Researcher: Our target is a type II toxin-antitoxin HicA family toxin from Gammaproteobacteria, and the binder is an antibody Fv.

Target: MSQHNKYLTKMRSNPHNWRIEQIESIAHQYQVTVRKTSGSHVIFSHPNLIELLSIPAHRPIKPIYVKKFVKLIELLQSIKNEHS

Starting design: VH: EVQLVESGGVVVQPGGSLRLSCAASGFTFSEYYMSWVRQAPGKGLEWVSLIQDIEDNKYYADSVKGRFTISRDNSKNSLYLQMSSLRAEDTALYYCASLYNYLDLTPSEVMDVWGKGTTVTVSS VL: DIQMTQSPSSLSASVGDRVTITCQASQVIVKLLNWYQQKPGKAPKLLIYDATKLHTGVPSRFSGSGSGTDFTFTISSLQPEDIATYYCQQYLASPLTFGPGTKVDIK

The predicted pose of the binder on its target:
């Protein structure tokens, strides 16, 4: 089990007290495009999906956004696993 | 009452332009992806375009890319399709429809709203 | 682009029959697949989302199964009001392609 899977498992079971920088780091590992707006939001997208996620970057990161992020990564994992 | 109402469909000449409108009511329009889906007479459904709820990101079918522009005005609960360089093959009934966001999905958040459509005929 | 195919293109069945329609994607779409019903002269109506989940208010005789590229839609006991064309649609990636449709009639 990879290190980023361990973080995803932790996020899934406890979506509290995560920082935007941790989310961005995991996003890069999954080749998710990270774009910062002129405001306080960070945009997460992937060329293989129409879904995108905007997360307000100010602390604390609300658990609902952490849950949405986990769902995005799990979708990408499911696509990869079915191809391999 | 949850409702989508399309308007603006008319007969136009090939090469012409036309703007379709879709008015939404009874739900929080700004929280949903919105799409245009068309159906040529006697044919199946063809997805045309989608605009997301965040950042107004826009997606188009290859057949309309460069000719059609989707837009939304959340303050007016309205969706638009600006069509240009129209061709005979664009003749269809155009539906406005909501689409749920997979990432936000709960059973209560799955919204399926379609208008009755507006007819566009491209004819010489 | 992800191409969607459906089989059969049309069918006729008796009231009470089990009806099965298949849909195949040219690429893996996991479970991001909708099934729509369109009755003559009407807008489409969502029956099944996320490949297997019944939309609110849809009768339990309708069901969906599958994941990956191969999907099945079933009407367990066909009713007269089920005369319609049925479409699958993938919503993983743009363009959000529909299948060509399956027309269901009563014998």
């Amino acid at each position: 089990m990879s290190q980023h899977n361990k973080y995803l498992t932790k996020m899934r079971s406890n979506p509290h007290n995560w920082r935007i920088e941790q989310i961005e780091s995991i996003a890069h590992q999954y080749q998710v495009t990270v774009r910062k707006t002129s405001g306080s939001h960070v945009i997460f997208s992937h060329p293989n999906l129409i879904e995108l996620l905007s997360i307000p970057a100010h602390r604390p990161i609300k658990p609902i956004y952490v849950k949405k992020f986990v769902k995005l990564i799990e979708l990408l994992q499911s696509i990869k696993n079915e191809h391999s | 009452e949850v409702q989508l109402v399309e308007s603006g469909g008319v007969v136009v000449q090939p090469g012409g332009s036309l703007r379709l409108s879709c008015a939404a009511s009874g739900f929080t329009f700004s929280e949903y992806y919105m799409s245009w889906v068309r159906q040529a007479p006697g044919k199946g459904l063809e997805w045309v375009s989608l605009i997301q709820d965040i950042e107004d990101n826009k997606y188009y079918a290859d057949s309309v890319k460069g000719r059609f522009t989707i837009s939304r005005d959340n303050s007016k609960n309205s969706l638009y399709l600006q069509m240009s360089s129209l061709r005979a093959e664009d003749t269809a009934l155009y539906y406005c429809a909501s689409l749920y966001n997979y990432l936000d999905l709960t059973p209560s958040e799955v919204m399926d709203v379609w208008g009755k459509g507006t007819t566009v005929t491209v004819s010489s | 682009d992800i191409q969607m195919t459906q089989s059969p293109s049309s069918l006729s069945a008796s009231v009470g029959d089990r009806v099965t329609i298949t849909c195949q994607a040219s690429q893996v779409i996991v479970k991001l697949l909708n099934w729509y019903q369109q009755k003559p002269g009407k807008a489409p109506k969502l029956l099944i989302y996320d490949a297997t989940k019944l939309h609110t208010g849809v009768p339990s005789r309708f069901s969906g199964s599958g994941s990956g590229t191969d999907f099945t839609f079933t009407i367990s006991s066909l009713q007269p009001e089920d005369i319609a064309t049925y479409y699958c649609q993938q919503y993983l990636a743009s363009p959000l392609t529909f299948g060509p449709g399956t027309k269901v009639d009563i014998k």

How does the design sit?

Modeller: All structures and binding effects here are computed predictions, not experimental findings. Numbering runs sequentially along each chain.

Heavy-chain Gln52, Ile54, Asn57 and Tyr59 lie along the target's Ile50 to Ser54, where a loop becomes a strand. Heavy-chain Tyr102 and Leu103, in CDR-H3, bridge the target's loop residue Glu51 and the helix around Lys71. Light-chain Val28, Val30 and Leu32 follow that helix from Leu75 to His83, while light-chain Leu92 touches both loop and helix.

Researcher: In the first round, do light-chain A93E and S94L together improve affinity?

Modeller: No, predicted affinity falls. In CDR-L3, Glu93 only grazes the target's Asn48 and Ile50, as alanine does, while Leu94 makes fuller contact with Ile50 than serine. Heavy-chain Tyr33 gains a hydrogen bond to the target's Leu52 backbone, but heavy-chain Tyr59 loses Ile50 and light-chain Val30 loses Leu75. The larger side chains may displace existing packing.

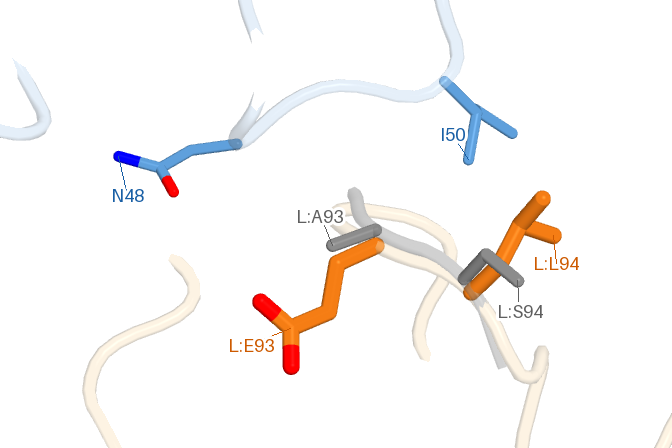
Light-chain A93E and S94L near Asn48 and Ile50, with old side chains gray, new ones orange and target residues blue. Each close-up shows one of several predicted models, with close polar atoms joined by dashes; the description keeps to bonds found in a majority of the models.

Researcher: Is light-chain S94N a gain or a loss, in your view?

Modeller: Seemingly neither; the prediction is a wash. Asparagine rests against the target's Ile50, which serine hardly reaches, but heavy-chain Leu103 loses contact with Glu51. The changes may cancel, and the starting design remains the current lead.

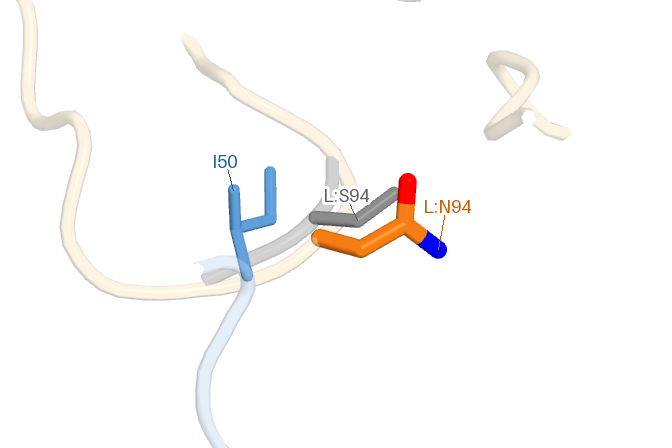
Light-chain S94N beside the target's Ile50.

Researcher: Say we engineer in heavy-chain Y102F and light-chain L92F. Gain, loss or no real change?

Modeller: A predicted loss. Heavy-chain Phe102 keeps the backbone hydrogen bond to the target's Lys71, but gives up tyrosine's packing there and its backbone bond to Glu51. Light-chain Phe92 retains Leu49 and Ile79 but, unlike leucine, misses Leu75. Either swap could be responsible.

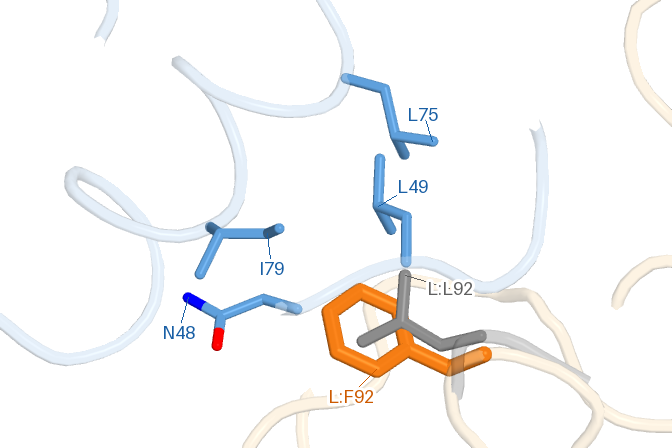
Light-chain L92F with the target's Asn48, Leu49, Leu75 and Ile79.

Researcher: How does heavy-chain E55T with light-chain L92F alter recognition?

Modeller: Modelled recognition worsens. Neither residue at heavy-chain 55, in CDR-H2, makes a steady contact here. Light-chain Phe92 keeps leucine's packing partners but loses the backbone-to-backbone hydrogen bond with the target's Ile50, although heavy-chain Leu103 picks up Leu53. A rigid ring may fit between loop and helix less well than leucine, but L92F is not isolated in either round.

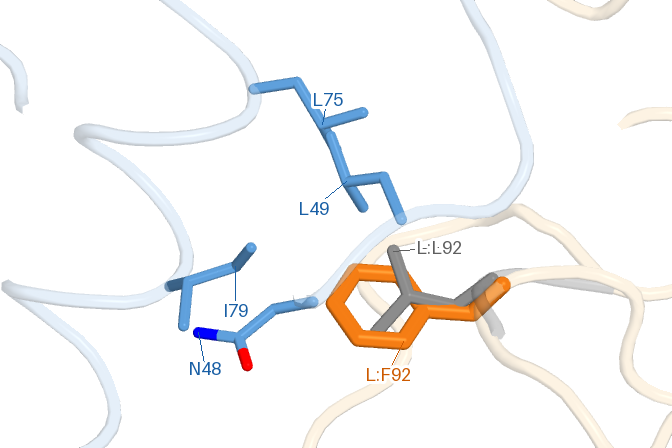
Light-chain L92F amid the target's Asn48, Leu49, Leu75 and Ile79.

Researcher: What is the impact of heavy-chain Q52N and D104N on binding strength?

Modeller: Predicted strength is essentially unaffected. Glutamine hydrogen-bonds to the target's Ile50 backbone and lies against its Leu52; the shorter asparagine loses the bond and only brushes Leu52. Heavy-chain Asn104 adds a backbone bond to Lys71, where aspartate has no steady contact, while light-chain Leu92 loses Leu75. The pair is not kept.

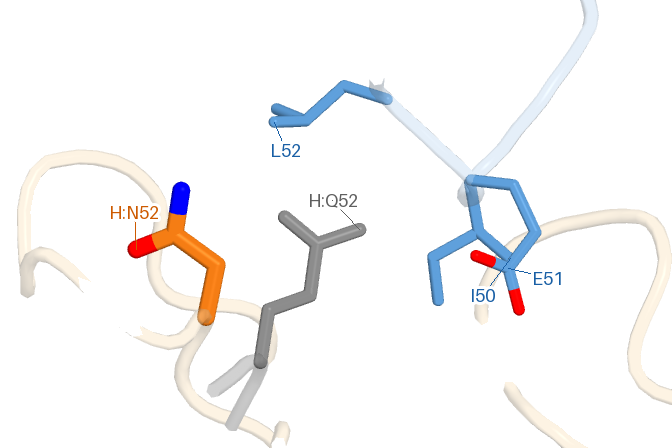
Heavy-chain Q52N near the target's Ile50, Glu51 and Leu52.

Researcher: Is heavy-chain Q52L a gain-of-affinity swap?

Modeller: Yes, predicted affinity improves. Leucine also forfeits the bond to Ile50, but stays against the target's Leu52. Presumably a nonpolar side chain suits that greasy neighbour and costs less to remove from water than an amide. This becomes the current lead.

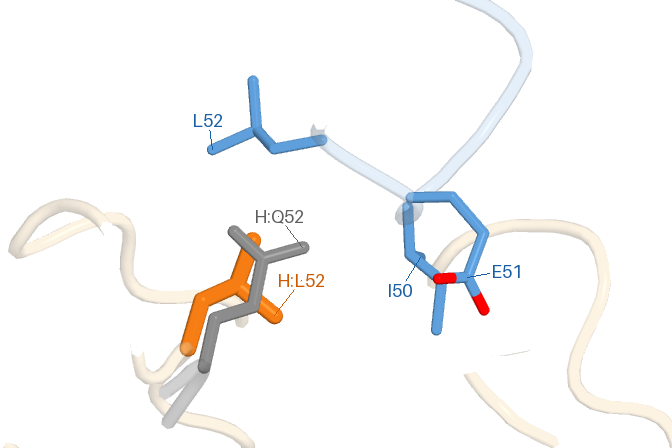
Heavy-chain Q52L with the target's Ile50, Glu51 and Leu52.

Researcher: Would you call light-chain V30L a gain or a loss?

Modeller: Seemingly a large loss in predicted binding. Like valine, leucine sits on the target's Leu75, Ser78 and Ile79, yet a backbone bond from heavy-chain Asp104 to Lys71, present in the current lead, disappears. The contacts hardly explain so large a drop; perhaps the longer side chain shifts how the helix sits against CDR-L1.

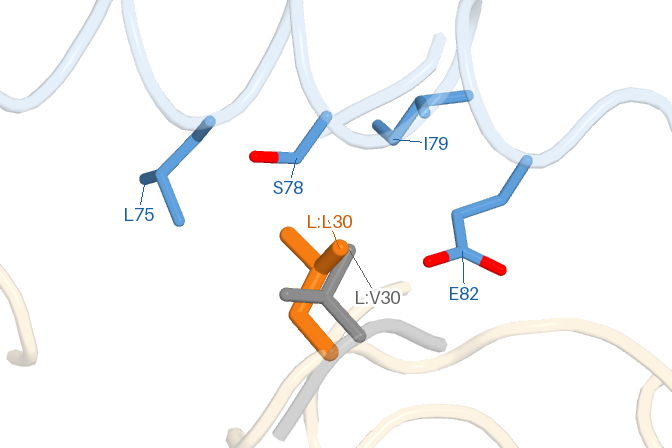
Light-chain V30L against the target's Leu75, Ser78, Ile79 and Glu82.

Researcher: Suppose we introduce heavy-chain L103S and light-chain V30K. What happens?

Modeller: A large predicted loss, with no reliable bound arrangement from which to read new contacts. In the current lead, heavy-chain Leu103 nestles against the target's Glu51, Lys71 and Leu72, and light-chain Val30 covers a mostly nonpolar helix patch. Serine would remove hydrophobic bulk and lysine would bring a long, charged side chain to that patch. Both are plausible causes.

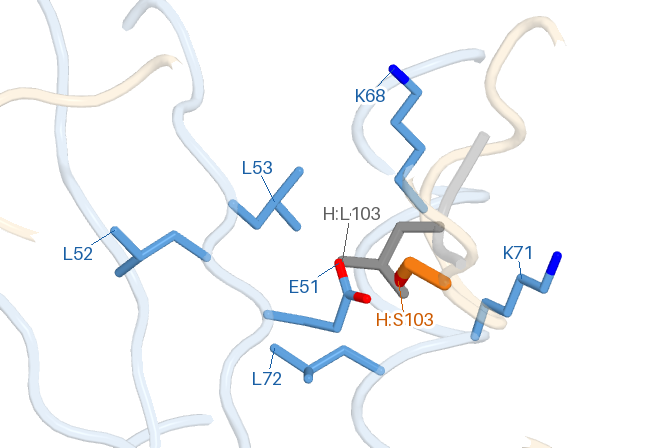
Heavy-chain L103S, laid onto the earlier design's pose, with the target's Glu51, Leu53, Lys71 and Leu72 among the residues drawn.

Researcher: How do heavy-chain N57T and Y102F change recognition?

Modeller: Modelled recognition is about the same, so neither is kept. Thr57 touches the target's Leu52 just as asparagine does. Phe102 again loses the Glu51 bond and Lys71 packing, and heavy-chain Ile54 comes away from Ser54. The tyrosine hydroxyl looks dispensable in this pairing, which adds to the suspicion of light-chain L92F earlier.

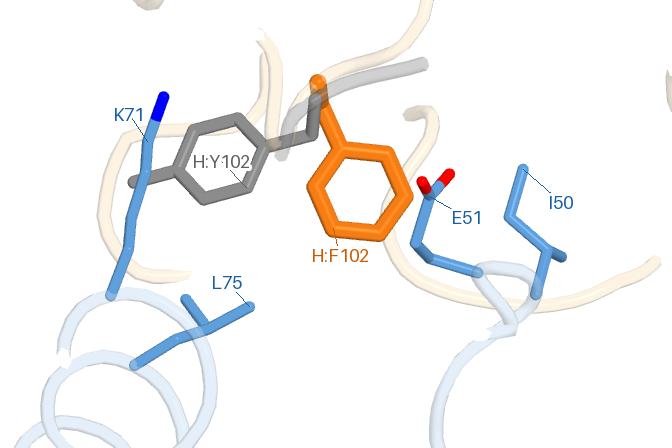
Heavy-chain Y102F with the target's Ile50, Glu51, Lys71 and Leu75.

Researcher: Identify the effect of heavy-chain N101P and light-chain V30I on binding strength.

Modeller: Predicted strength decreases. Heavy-chain Asn101 skims the target's Glu51 and Leu52; proline skims only Glu51. Next door, Tyr102 loses its Glu51 packing while Leu103 gains a backbone bond to that glutamate, suggesting that proline adjusts CDR-H3. Light-chain Ile30 keeps valine's partners but is bulkier, so either swap may contribute.

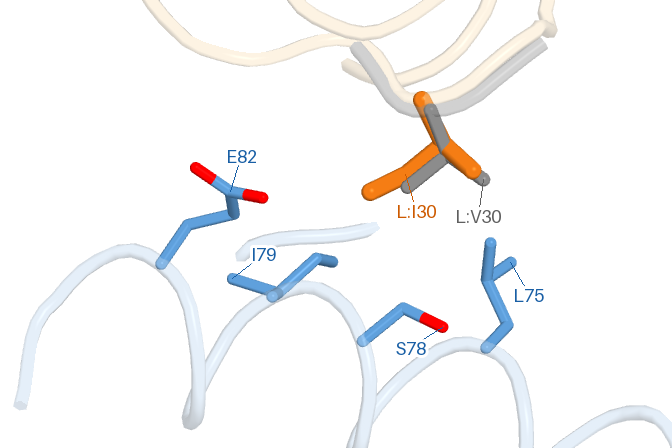
Light-chain V30I beside the target's Leu75, Ser78, Ile79 and Glu82.

Researcher: Do heavy-chain I54V and N101S raise affinity?

Modeller: Yes, computed affinity improves. Val54 keeps isoleucine's contact with the target's Ser54 and adds Leu52, although the binder's own heavy-chain Leu52 loses that partner. Ser101 hydrogen-bonds to Glu51, which asparagine scarcely touches. A short hydroxyl side chain seems well placed for this acidic residue, but the credit cannot be divided. Both swaps join the current lead.

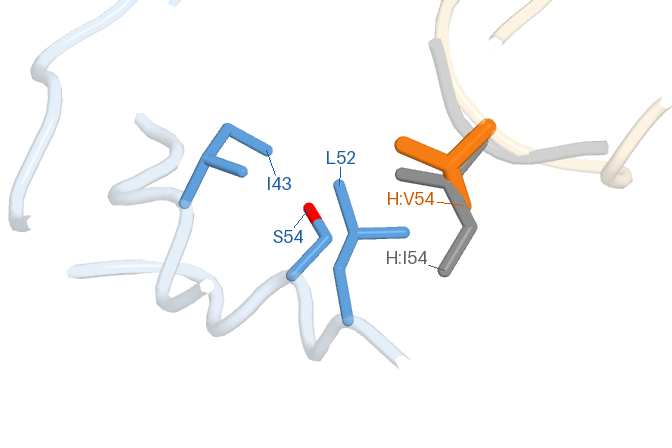
Heavy-chain I54V near the target's Ile43, Leu52 and Ser54.

Researcher: Is light-chain T52S a gain or a loss?

Modeller: Seemingly neither, as predicted binding barely moves. This CDR-L2 position has no steady target contact with either side chain. Heavy-chain Leu52 regains the target's Leu52, without evident benefit, and the current lead stands.

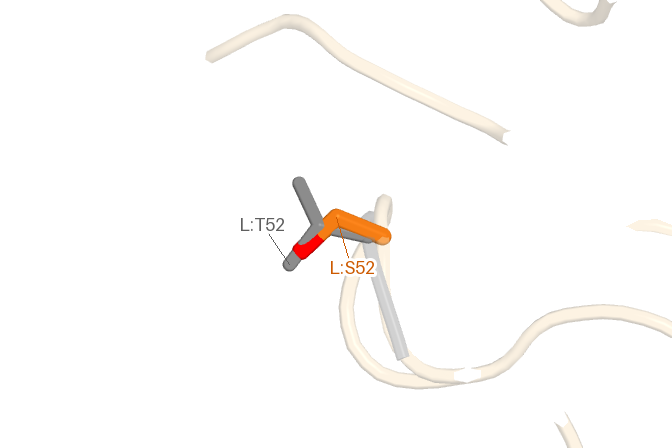
Light-chain T52S, with no target residue close enough to be drawn.

Researcher: Say we put in heavy-chain D53N and Y100H. Gain, loss or no real change?

Modeller: A predicted gain, and both are carried forward. Neither position holds a steady target contact before or after, so the contacts do not explain it. Removing a charge in CDR-H2 or shrinking a ring in CDR-H3 might influence loop shape, but that is conjecture.

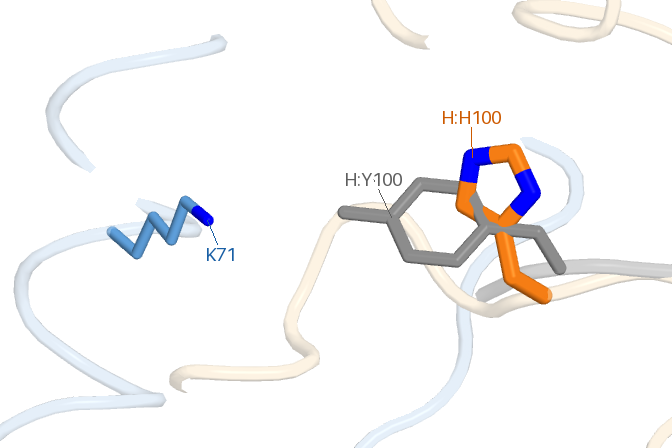
Heavy-chain Y100H with the target's Lys71.

Researcher: How does light-chain A93V alter recognition?

Modeller: Modelled recognition is essentially unchanged. Valine, like alanine, only brushes the target's Asn48 and Ile50, so its extra bulk finds little to cover. A salt bridge appears between heavy-chain Glu109 and the target's Lys68 with no clear payoff. Alanine stays.

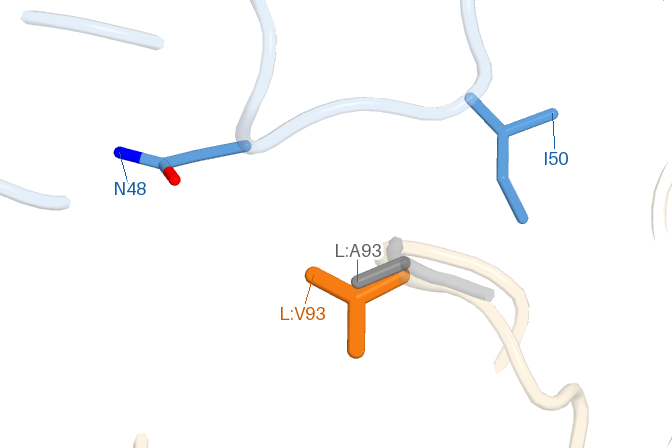
Light-chain A93V near the target's Asn48 and Ile50.

Researcher: What do heavy-chain S101N and light-chain Y91K do to binding strength?

Modeller: Predicted strength decreases. Restoring asparagine removes serine's hydrogen bond to the target's Glu51. Light-chain Lys91, like tyrosine, hardly reaches Ile50 or Glu51, and forms no salt bridge. Heavy-chain Tyr59 also loses a bond to the Ile50 backbone, and heavy-chain Leu103 its Glu51 packing. The pair appears to loosen the hold on this loop.

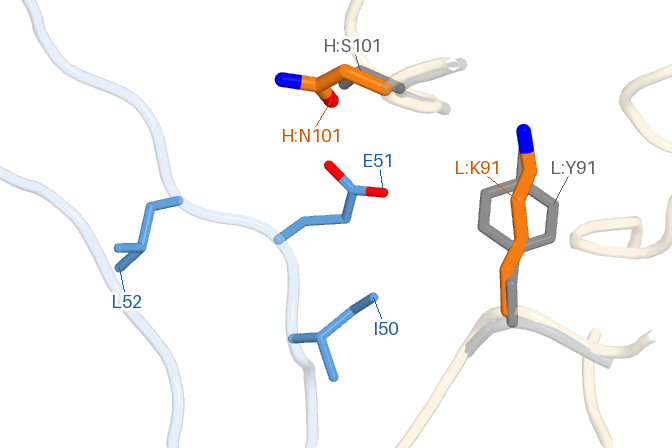
Heavy-chain S101N and light-chain Y91K with the target's Ile50, Glu51 and Leu52.

Researcher: Are heavy-chain S101I and light-chain L32I a gain in affinity?

Modeller: No, predicted affinity drops. Heavy-chain Ile101 presses against the target's Glu51 instead of hydrogen-bonding to it, and heavy-chain Tyr33 loses its Glu51 bond too, though Leu103 gains one through its backbone. Light-chain Ile32 keeps leucine's contact with Leu75. Crowding a carboxylate with hydrocarbon is a likely cost, though that swap is not isolated.

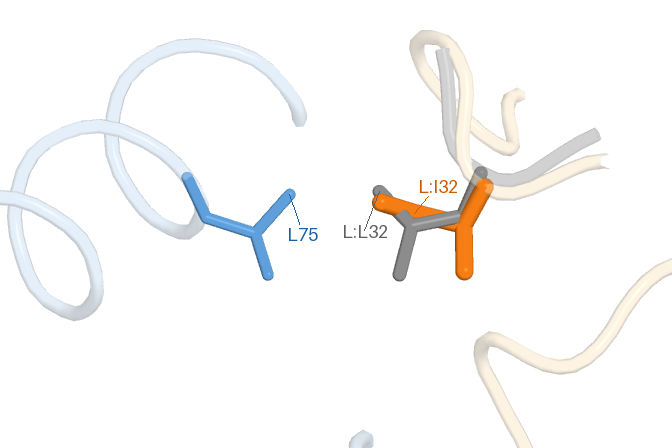
Light-chain L32I against the target's Leu75.

Researcher: Which design is best overall?

Modeller: The one carrying heavy-chain Q52L, D53N, I54V, Y100H and N101S, with the light chain unchanged. It is predicted to bind far better than the start, and its interface is modelled with confidence.

Final design: VH: EVQLVESGGVVVQPGGSLRLSCAASGFTFSEYYMSWVRQAPGKGLEWVSLILNVEDNKYYADSVKGRFTISRDNSKNSLYLQMSSLRAEDTALYYCASLHSYLDLTPSEVMDVWGKGTTVTVSS VL: DIQMTQSPSSLSASVGDRVTITCQASQVIVKLLNWYQQKPGKAPKLLIYDATKLHTGVPSRFSGSGSGTDFTFTISSLQPEDIATYYCQQYLASPLTFGPGTKVDIK

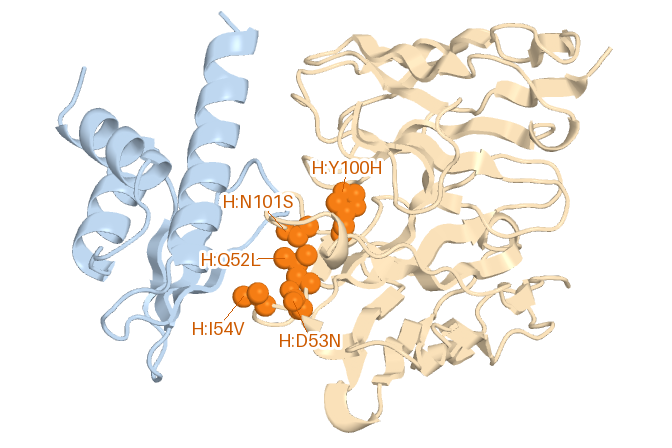
The whole final complex, target pale blue and binder pale orange, with side chains that differ from the start as orange spheres.

Researcher: What does this target want from a binder?

Modeller: The predictions favor nonpolar cover for the target's Ile50 and Leu52, including leucine at heavy-chain 52 and valine at 54. For Glu51 they favor hydrogen-bond donors, here heavy-chain Ser101 and Tyr33. Along the helix, they favor an aromatic ring at heavy-chain 102, leucine at heavy-chain 103 and light-chain 92, and compact valine at light-chain 30.

In the final model, heavy-chain Leu105 also covers the target's Ile64, Lys67 and Lys68, heavy-chain Glu55 forms a salt bridge with Arg35, and light-chain Ser67 and Gly68 hydrogen-bond to Glu82. Light-chain Lys53 lies near the like-charged Lys71, an untested possible weakness.

The clearest thing to avoid is enlarging light-chain Val30. On the evidence of paired swaps, the predictions also disfavor phenylalanine at light-chain 92, a small polar residue at heavy-chain 103, and replacing heavy-chain Ser101. Extra bulk at light-chain 93 and 94 brings no predicted benefit.